An antibody Fv against a NIPSNAP domain-containing protein

The binder covers a mixed surface on a NIPSNAP domain-containing protein from Pseudomonadota: a helical face rich in hydrophobic side chains, with neighbouring strands and loops that offer polar side chains and exposed backbone. All structures and outcomes here come from computational prediction, and real binding may differ.

Target sequence: MIGVGRSAQIIGDPQAAMAFAASMTEHIKGWPGVQRATCWASLAGATGTVAWWLEMTDLAAFEALNTAIASDKTYWAKVTEARDKGYFAPQSFHDNLMRQVA

Starting design: VH: EVQLVESGGGLIQPGGSLRLSCAASGLIFLFNNMSWVRQAPGKGLEWVSVIQGSPFTDYADSVKGRFTISRDNSKNTLYLQMNSLRAEDTAVYYCARLDSRTSSWGQGTLVTVSS VL: DIQMTQSPSSLSASVGDRVTITCQASQDIRKFLNWYQQKPGKAPKLLIYDASKLQTGVPSRFSGSGSGTDFTFTISSLQPEDIATYYCQQLLTLSSTFGQGTRLEIK

In silico complex, binder last:
Amino acid sequence: MIGVGRSAQIIGDPQAAMAFAASMTEHIKGWPGVQRATCWASLAGATGTVAWWLEMTDLAAFEALNTAIASDKTYWAKVTEARDKGYFAPQSFHDNLMRQVA
Amino acid sequence: EVQLVESGGGLIQPGGSLRLSCAASGLIFLFNNMSWVRQAPGKGLEWVSVIQGSPFTDYADSVKGRFTISRDNSKNTLYLQMNSLRAEDTAVYYCARLDSRTSSWGQGTLVTVSS
Amino acid sequence: DIQMTQSPSSLSASVGDRVTITCQASQDIRKFLNWYQQKPGKAPKLLIYDASKLQTGVPSRFSGSGSGTDFTFTISSLQPEDIATYYCQQLLTLSSTFGQGTRLEIK
């Protein structure tokens, strides 16, 4: 099992940013090879953090996903919306690629 | 750990062209914004250009129309095509993943534009 | 583009002195500001992120404060190894611009 984590800092209206994050999460659930997709907001620590978590079978599924994402017009339209509306600081995105150990 | 390695710097005449490359590892390249930052000898850091994972790009006014940033996501490689080079483009060029929590920088590659 | 105005442009101080460097943004950048140290021939090193948070492995004599448009970087007790040029950088936008730099020397 492969896990893909992505986090960002909200800089715009928090309600709008979280609604956007939920909408993106629903789209991501439809990506090829994605077994589970969730989105989380911080309760403590780095306030204003939103984090996505995706689970995939293996690295081959992840590689196939990269190709699918590049041509996913809906995904990139949502990315453009987030940039234009200023939901997240664009240089605050952090990613992790992890393997399951338990 | 993120590793960024620049290449392609050298000596070029004014009006010439040069292409810089940056090999990236230790990150999910497609999801990361990638930047070029330059530093002229004895001068400060100057942001040059940024590219997102899909085709949005932006440039400093000083290079707009002459420089083109691009990426090959299948090779985890960032590029800077520099055309119509001028003496004032002489600098160390850094490949960077700029981040509000961490930043990753390459070692830099020297571009010298001189007659 | 957001302009970052850093001052002073150069500074000379004695070992043990408190050193203060300021950075002003042309618009509200909240806390999306980094401070870097750069020694000759090296890539910049991140010291402070999110205006005030100390990067792992950075000595506690370094600190940052501020939000909005006015930011301050402080070395509480200058050490010989702190001779370097210091830069602020805004990271609110994709065009993540830098201050002009402050060259710090020991008297």
């Amino acid at each position: 099992m492969i896990g893909v984590g992505r986090s960002a800092q909200i800089i715009g209206d928090p309600q709008a940013a979280m609604a956007f994050a939920a909408s993106m999460t629903e789209h991501i659930k439809g990506w090829p090879g994605v077994q589970r997709a969730t989105c989380w907001a911080s309760l403590a620590g780095a306030t204003g953090t939103v984090a996505w978590w995706l689970e995939m079978t293996d690295l081959a599924a992840f590689e196939a996903l990269n190709t699918a994402i590049a041509s996913d017009k809906t995904y990139w339209a949502k990315v453009t919306e987030a940039r234009d509306k200023g939901y997240f600081a664009p240089q605050s995105f952090h990613d992790n690629l992890m393997r399951q150990v338990a | 750990e993120v590793q960024l390695v620049e290449s392609g710097g050298g000596l070029i005449q004014p009006g010439g062209s040069l292409r810089l490359s940056c090999a990236a590892s230790g990150l999910i390249f497609l999801f990361n914004n990638m930047s070029w930052v330059r530093q002229a000898p004895g001068k400060g850091l100057e942001w040059v250009s940024v590219i997102q994972g899909s085709p949005f790009t932006d440039y400093a006014d000083s290079v707009k129309g002459r420089f083109t940033i691009s990426r090959d996501n299948s090779k985890n490689t960032l590029y800077l095509q520099m055309n119509s080079l001028r003496a004032e483009d002489t600098a160390v060029y850094y490949c960077a993943r700029l981040d509000s929590r961490t930043s990753s920088w390459g070692q830099g590659t020297l571009v010298t534009v001189s007659s | 583009d957001i302009q970052m105005t850093q001052s002073p442009s150069s500074l000379s101080a004695s070992v043990g002195d408190r050193v203060t460097i300021t950075c002003q943004a042309s618009q509200d950048i909240r806390k999306f500001l980094n401070w870097y140290q750069q020694k000759p021939g090296k890539a910049p090193k991140l010291l402070i992120y999110d205006a005030s948070k100390l990067q792992t492995g950075v000595p506690s004599r370094f600190s940052g404060s501020g939000s909005g448009t006015d930011f301050t970087f402080t070395i509480s007790s200058l050490q010989p190894e702190d001779i370097a040029t210091y830069y602020c950088q805004q990271l609110l936008t994709l065009s993540s611009t830098f201050g002009q730099g402050t060259r710090l020397e020991i008297k």

Binder residues are labelled VH or VL, and residues without a chain label belong to the target. Numbering is sequential along each chain. Each step mutates the running best, initially the starting design, and is compared with it.

Step 1 is VL Leu92Phe, in CDR-L3, where the leucine rests against target Ile11. Predicted affinity is about unchanged, and the mutation is not kept. Phenylalanine makes the same contact, while VL Arg30 loses its hydrogen bond to the backbone of target Ile10. Either hydrophobic side chain seems adequate to cover Ile11.

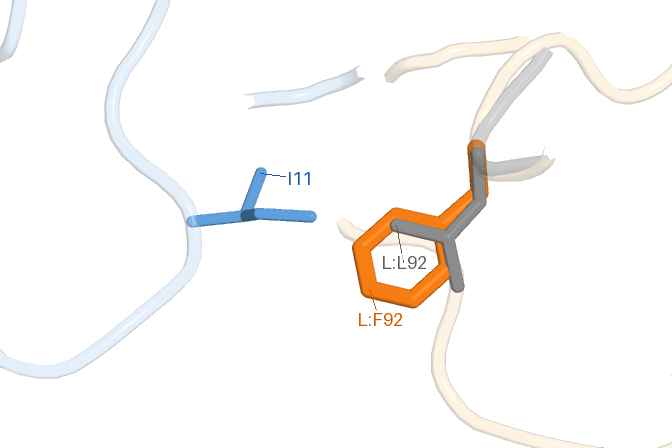
VL Leu92Phe beside target Ile11, with the old side chain in gray, the new one in orange and target residues in blue. Throughout, dashed lines are the polar contacts of just the one model drawn; a bond that most other predictions lack is treated as absent in the text.

Step 2 combines VH Phe31Ser and VH Phe56Arg. In CDR-H1, VH Phe31 touches target Ile69 and Asp95 and bonds through its backbone to Arg6; in CDR-H2, VH Phe56 lies against target Arg83. The pair underperforms in silico and is dropped. The serine hydrogen-bonds to Arg6 but gives up the packing, and the new arginine brings positive charge close to Arg83. Hydrogen bonds from VH Gln52 to Arg83 and from VL Arg30 to the Ile11 backbone also go. Lost hydrophobic contact and charge repulsion are both plausible causes.

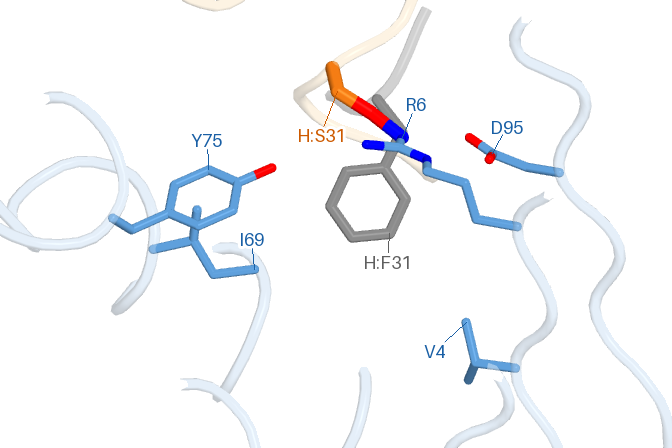
VH Phe31Ser with target Arg6, Ile69, Tyr75 and Asp95.

Step 3, VH Asn32Gln, lengthens a CDR-H1 side chain that hydrogen-bonds to target Asp95. The design scores about level with the running best, which stays. Glutamine preserves the bond, although VH Gln52 loses its bond to Arg83. Either amide appears able to serve the aspartate.

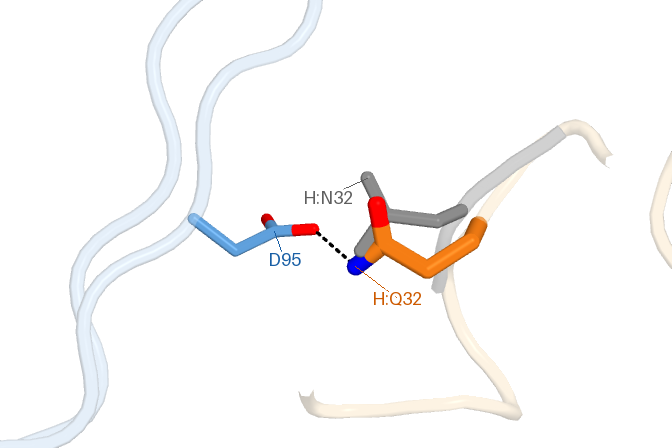
VH Asn32Gln with target Asp95.

Step 4 pairs VH Gly53Arg in CDR-H2 with VL Thr93Tyr in CDR-L3. The glycine only grazes target Trp76, and the threonine is similarly marginal to Pro90 and Gln91. Predicted affinity falls, so neither is retained. The tyrosine stays peripheral, while the arginine hydrogen-bonds to target Tyr75 but sits near the like charge of Arg6. Nearby contacts shift: VH Pro55 and VH Phe56 reach Trp76 and VH Phe31 reaches Phe62, but CDR-H1 loses other packing and its backbone bond to Arg6. Bulk and positive charge in place of glycine may be responsible, though the two mutations are not separated.

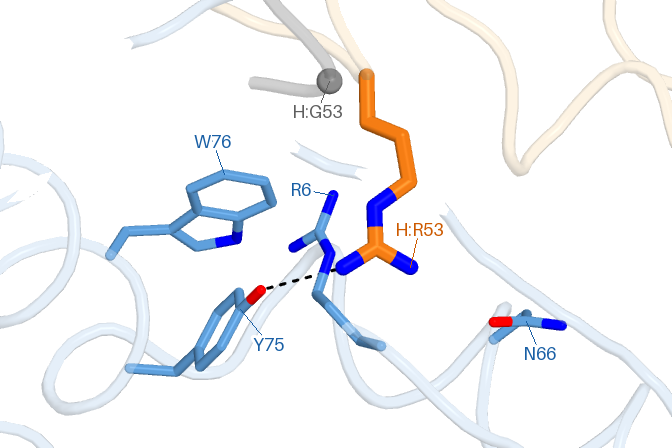
VH Gly53Arg among target Arg6, Asn66, Tyr75 and Trp76.

Step 5 is VL Phe32Trp, at a CDR-L1 ring nestled against target Gln9, Ile11 and Ala89. It is computed to be unfavorable and is discarded. Tryptophan touches the same residues, but VL Leu92 loses contact with Ile11 and VL Arg30 loses its bond to Ile10. The larger ring probably crowds its neighbours without reaching anything new.

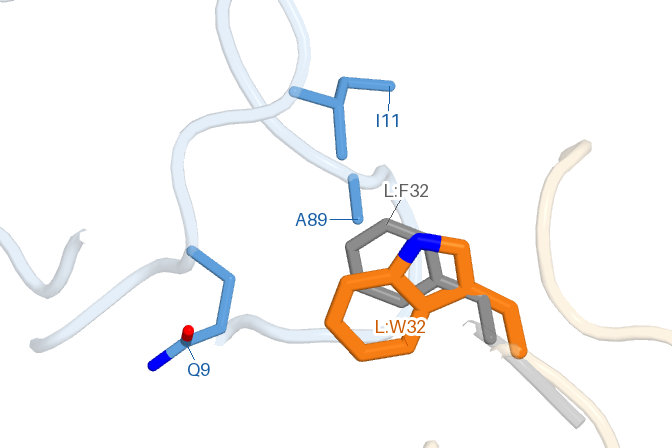
VL Phe32Trp against target Gln9, Ile11 and Ala89.

Step 6 brings together VH Ile28Phe, VH Leu30Ile and VH Asp99Asn. In CDR-H1, VH Ile28 contacts target Phe62, Asp95 and Leu97, and VH Leu30 contacts Asn66 and Ile69; in CDR-H3, VH Asp99 hydrogen-bonds to His94. The combination outperforms in silico and becomes the running best. The phenylalanine meets Val4, Phe62 and Asp95, the isoleucine spans Ile69, Ala70 and Trp76, and the asparagine lies against His94. VH Ser100 gains a bond to His94, and VH Phe31 exchanges contact with Asp95 for target Trp31. Fuller hydrophobic coverage of the helices is a reasonable explanation, but no single mutation can be credited.

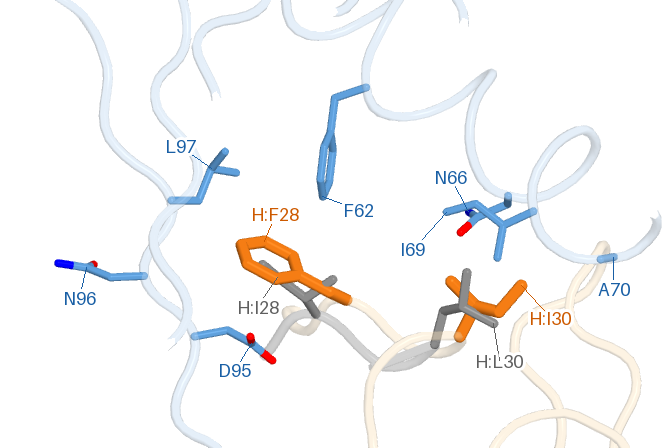
VH Ile28Phe and VH Leu30Ile with target Phe62, Asn66, Ile69, Ala70, Asp95 and Leu97.

Step 7 introduces VH Gln52Trp, VH Pro55Tyr and VL Thr93Tyr. In CDR-H2, the glutamine now only brushes target Arg83 and Pro90, and the proline has no consistent partner; the VL threonine remains at the fringe of Pro90 and Gln91. This design scores below the running best and is set aside. The tryptophan reaches Pro90 and Phe93, VH Tyr55 reaches Trp76, and VH Phe56 picks up Val79, while VL Tyr93 adds little. These extra contacts do not explain the decline; the rings, or the loss of proline, may strain CDR-H2.

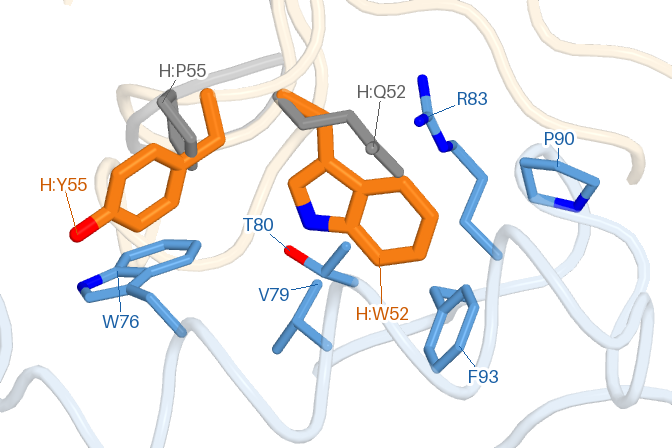
VH Gln52Trp and VH Pro55Tyr with target Trp76, Val79, Arg83, Pro90 and Phe93.

Step 8, VH Gly53Ile, replaces the glycine at the edge of target Trp76. Predicted affinity falls, and glycine stays. Isoleucine does pack against Trp76, but VH Ile30 loses Ala70, VH Phe31 loses Trp31, and VH Ser100 loses its bond to His94. Both arginine and isoleucine here are accompanied by disturbed CDR-H1 contacts, which suggests little room for a sizeable side chain.

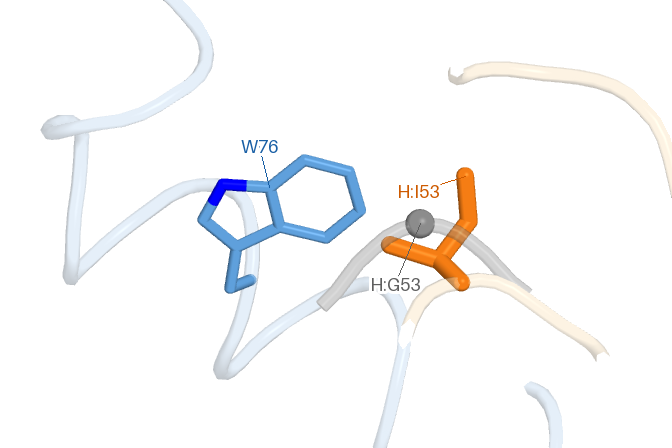
VH Gly53Ile beside target Trp76.

Step 9 is VH Ser54Ala, at the adjacent residue, which also just skims target Trp76. It is computed to be roughly neutral and is not adopted. Alanine settles against the indole ring, while the bond from VH Ser100 to His94 disappears. Either small residue seems to fit.

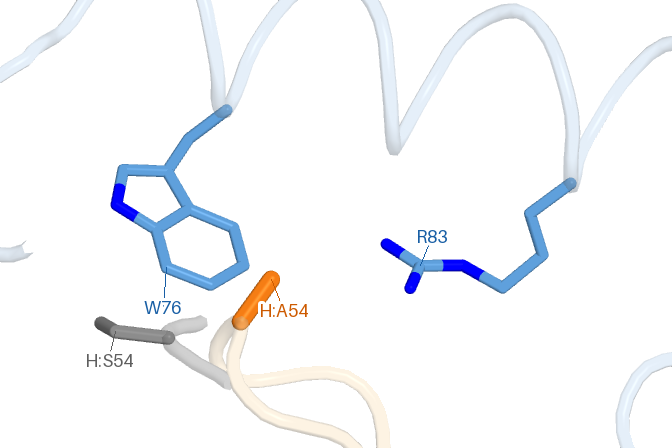
VH Ser54Ala near target Trp76 and Arg83.

Step 10 is VH Ser100His, in CDR-H3. The serine makes a backbone-to-backbone hydrogen bond with target Gln91 and also bonds to His94. The mutant underperforms in silico and is rejected. Histidine keeps the backbone pairing and touches Gln9 and Ser92, but the His94 bond is gone. Since that bond also vanishes in a neutral step, the bulk of the ring may be the greater problem.

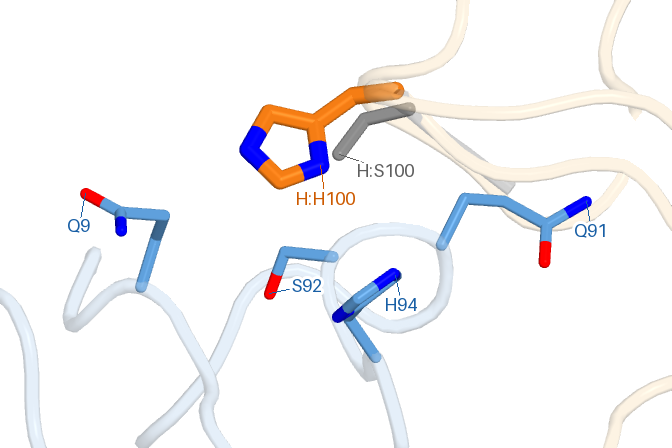
VH Ser100His with target Gln9, Gln91, Ser92 and His94.

Step 11, VL Arg30Ile, replaces a CDR-L1 residue that hydrogen-bonds to the backbone of target Ile10. Predicted affinity holds about steady, and the running best is unchanged. Isoleucine packs against Ile11 instead, and VH Ser100 again loses its bond to His94. This edge of the site appears to accept either a polar or a hydrophobic contact.

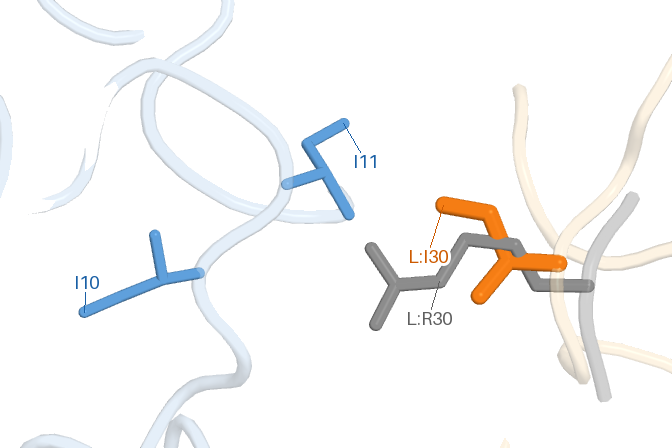
VL Arg30Ile beside target Ile10 and Ile11.

Step 12 is VH Thr57Ala, at a CDR-H2 position with no persistent target contact. It scores above the running best and is carried forward. Alanine makes no lasting contact either, so the interface offers no explanation. An indirect effect on the shape of the loop is possible.

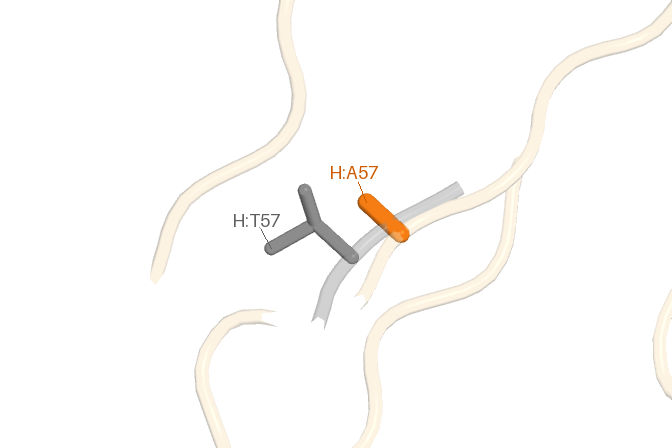
VH Thr57Ala, with no target residue close enough to be drawn.

Step 13 combines VH Asn99Asp, VH Ser100Met and VL Leu92Lys. The asparagine rests on target His94, the serine bonds to His94 and the Gln91 backbone, and the leucine covers Ile11. Together they are computed to be unfavorable, and none is kept. The aspartate has only glancing contacts. Methionine retains the backbone pairing and touches Ser92 but lacks the His94 bond, and lysine leaves Ile11 to hover near Ala89 and Pro90. Weaker engagement of His94 and Ile11 could each contribute.

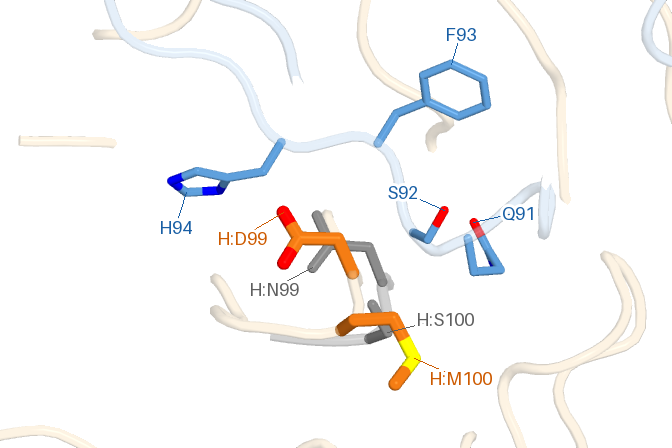
VH Ser100Met and VH Asn99Asp with target Gln91, Ser92, Phe93 and His94.

Step 14 pairs VH Phe31Leu with VH Ser100Thr. At this point the phenylalanine lies against target Arg6, Ile69 and Tyr75 and bonds through its backbone to Arg6, while the serine bonds to Gln91 and His94. Predicted affinity rises, making this the running best. Leucine preserves those phenylalanine contacts, so an aromatic ring seems unnecessary. Threonine keeps the backbone pairing and adds packing against Gln91 and Ser92. Its extra methyl group may fill space that histidine and methionine overfill, although the gain belongs to the pair.

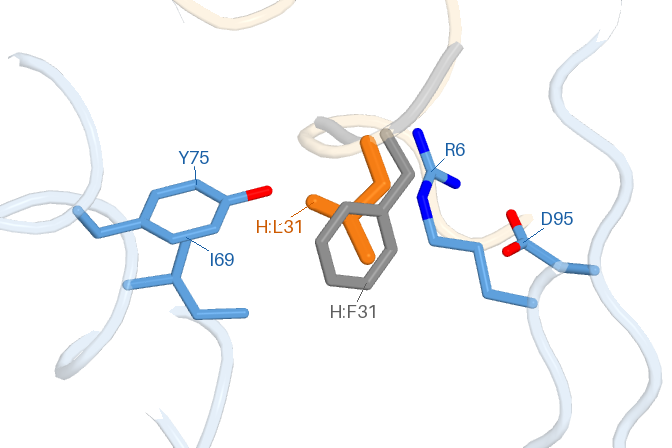
VH Phe31Leu with target Arg6, Ile69, Tyr75 and Asp95.

Step 15 applies VH Asn33Tyr, VH Thr100Gln and VL Phe32Asn. The CDR-H1 asparagine hydrogen-bonds to target Gln91 and the Pro90 backbone, the threonine engages Gln91 and Ser92, and the phenylalanine covers Gln9, Ile11 and Ala89. The design scores far below the running best and is abandoned. Its placement on the target is too uncertain for new contacts to be described. All three original residues grip the loop from Ala89 to Ser92, so changing them together may remove the anchor, with individual shares unknown.

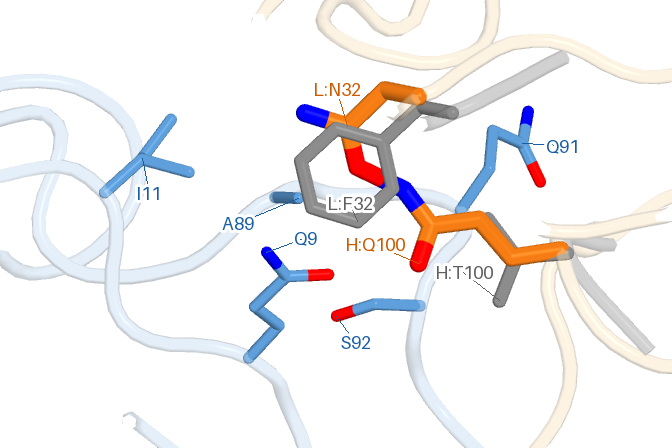
VH Thr100Gln and VL Phe32Asn with target Gln9, Ile11, Ala89, Gln91 and Ser92.

Step 16 is VH Gln52Asp, where the glutamine makes only slight contact with target Arg83 and Pro90. The mutant outperforms in silico and is kept. Aspartate forms a salt bridge with Arg83. A short, negatively charged side chain likely suits this spot better than the neutral glutamine or the bulky tryptophan of step 7.

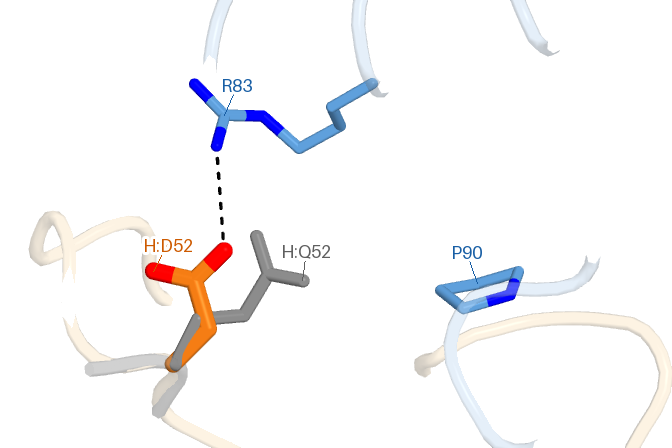
VH Gln52Asp with target Arg83 and Pro90.

The design from step 16 is the overall best. It scores far above the starting design, and its interface is predicted with confidence. It carries VH Ile28Phe, Leu30Ile, Phe31Leu, Gln52Asp, Thr57Ala, Asp99Asn and Ser100Thr, with VL unchanged.

Final design: VH: EVQLVESGGGLIQPGGSLRLSCAASGLFFILNNMSWVRQAPGKGLEWVSVIDGSPFADYADSVKGRFTISRDNSKNTLYLQMNSLRAEDTAVYYCARLNTRTSSWGQGTLVTVSS VL: DIQMTQSPSSLSASVGDRVTITCQASQDIRKFLNWYQQKPGKAPKLLIYDASKLQTGVPSRFSGSGSGTDFTFTISSLQPEDIATYYCQQLLTLSSTFGQGTRLEIK

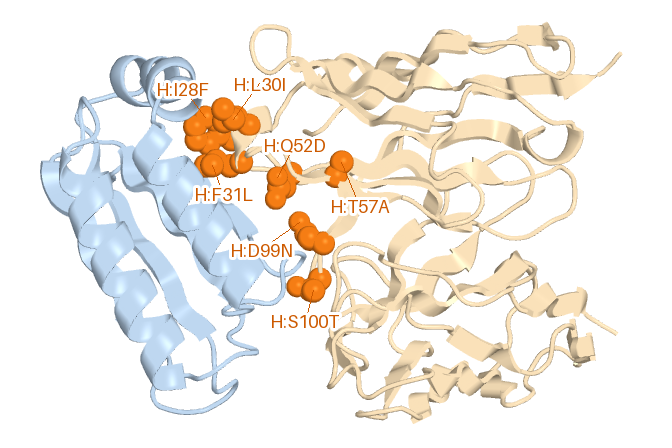
The whole final complex, with the target in pale blue, the binder in pale orange and side chains that differ from the start as orange spheres.

On this target, the predictions favor hydrophobic side chains over the helical face: VH Phe28, Ile30 and Leu31 together cover target Phe62, Ile69, Ala70, Tyr75 and Trp76. At target Arg83 they favor an acidic partner, VH Asp52, with VH Phe56 packed alongside and a small residue at VH 54. The target segment from Pro90 to His94 is met by compact polar residues, VH Asn33, Asn99 and Thr100 and VL Ser96, with VL Leu91 and Leu94 packing against Gln91 and Pro90. Around target Ile11, the predictions favor phenylalanine at VL 32 and a hydrophobic residue at VL 92, while VL 30 is more permissive. Alanine is preferred to threonine at VH 57 for reasons the contacts do not reveal.

The predictions disfavor replacing VH Gly53 with a large residue and enlarging VL Phe32 or placing a bulky side chain at VH 100. On the weaker evidence of combined mutations, they also disfavor positive charge near target Arg6 or Arg83, added aromatic bulk in CDR-H2, and changing several contacts with the Ala89 to Ser92 loop at once.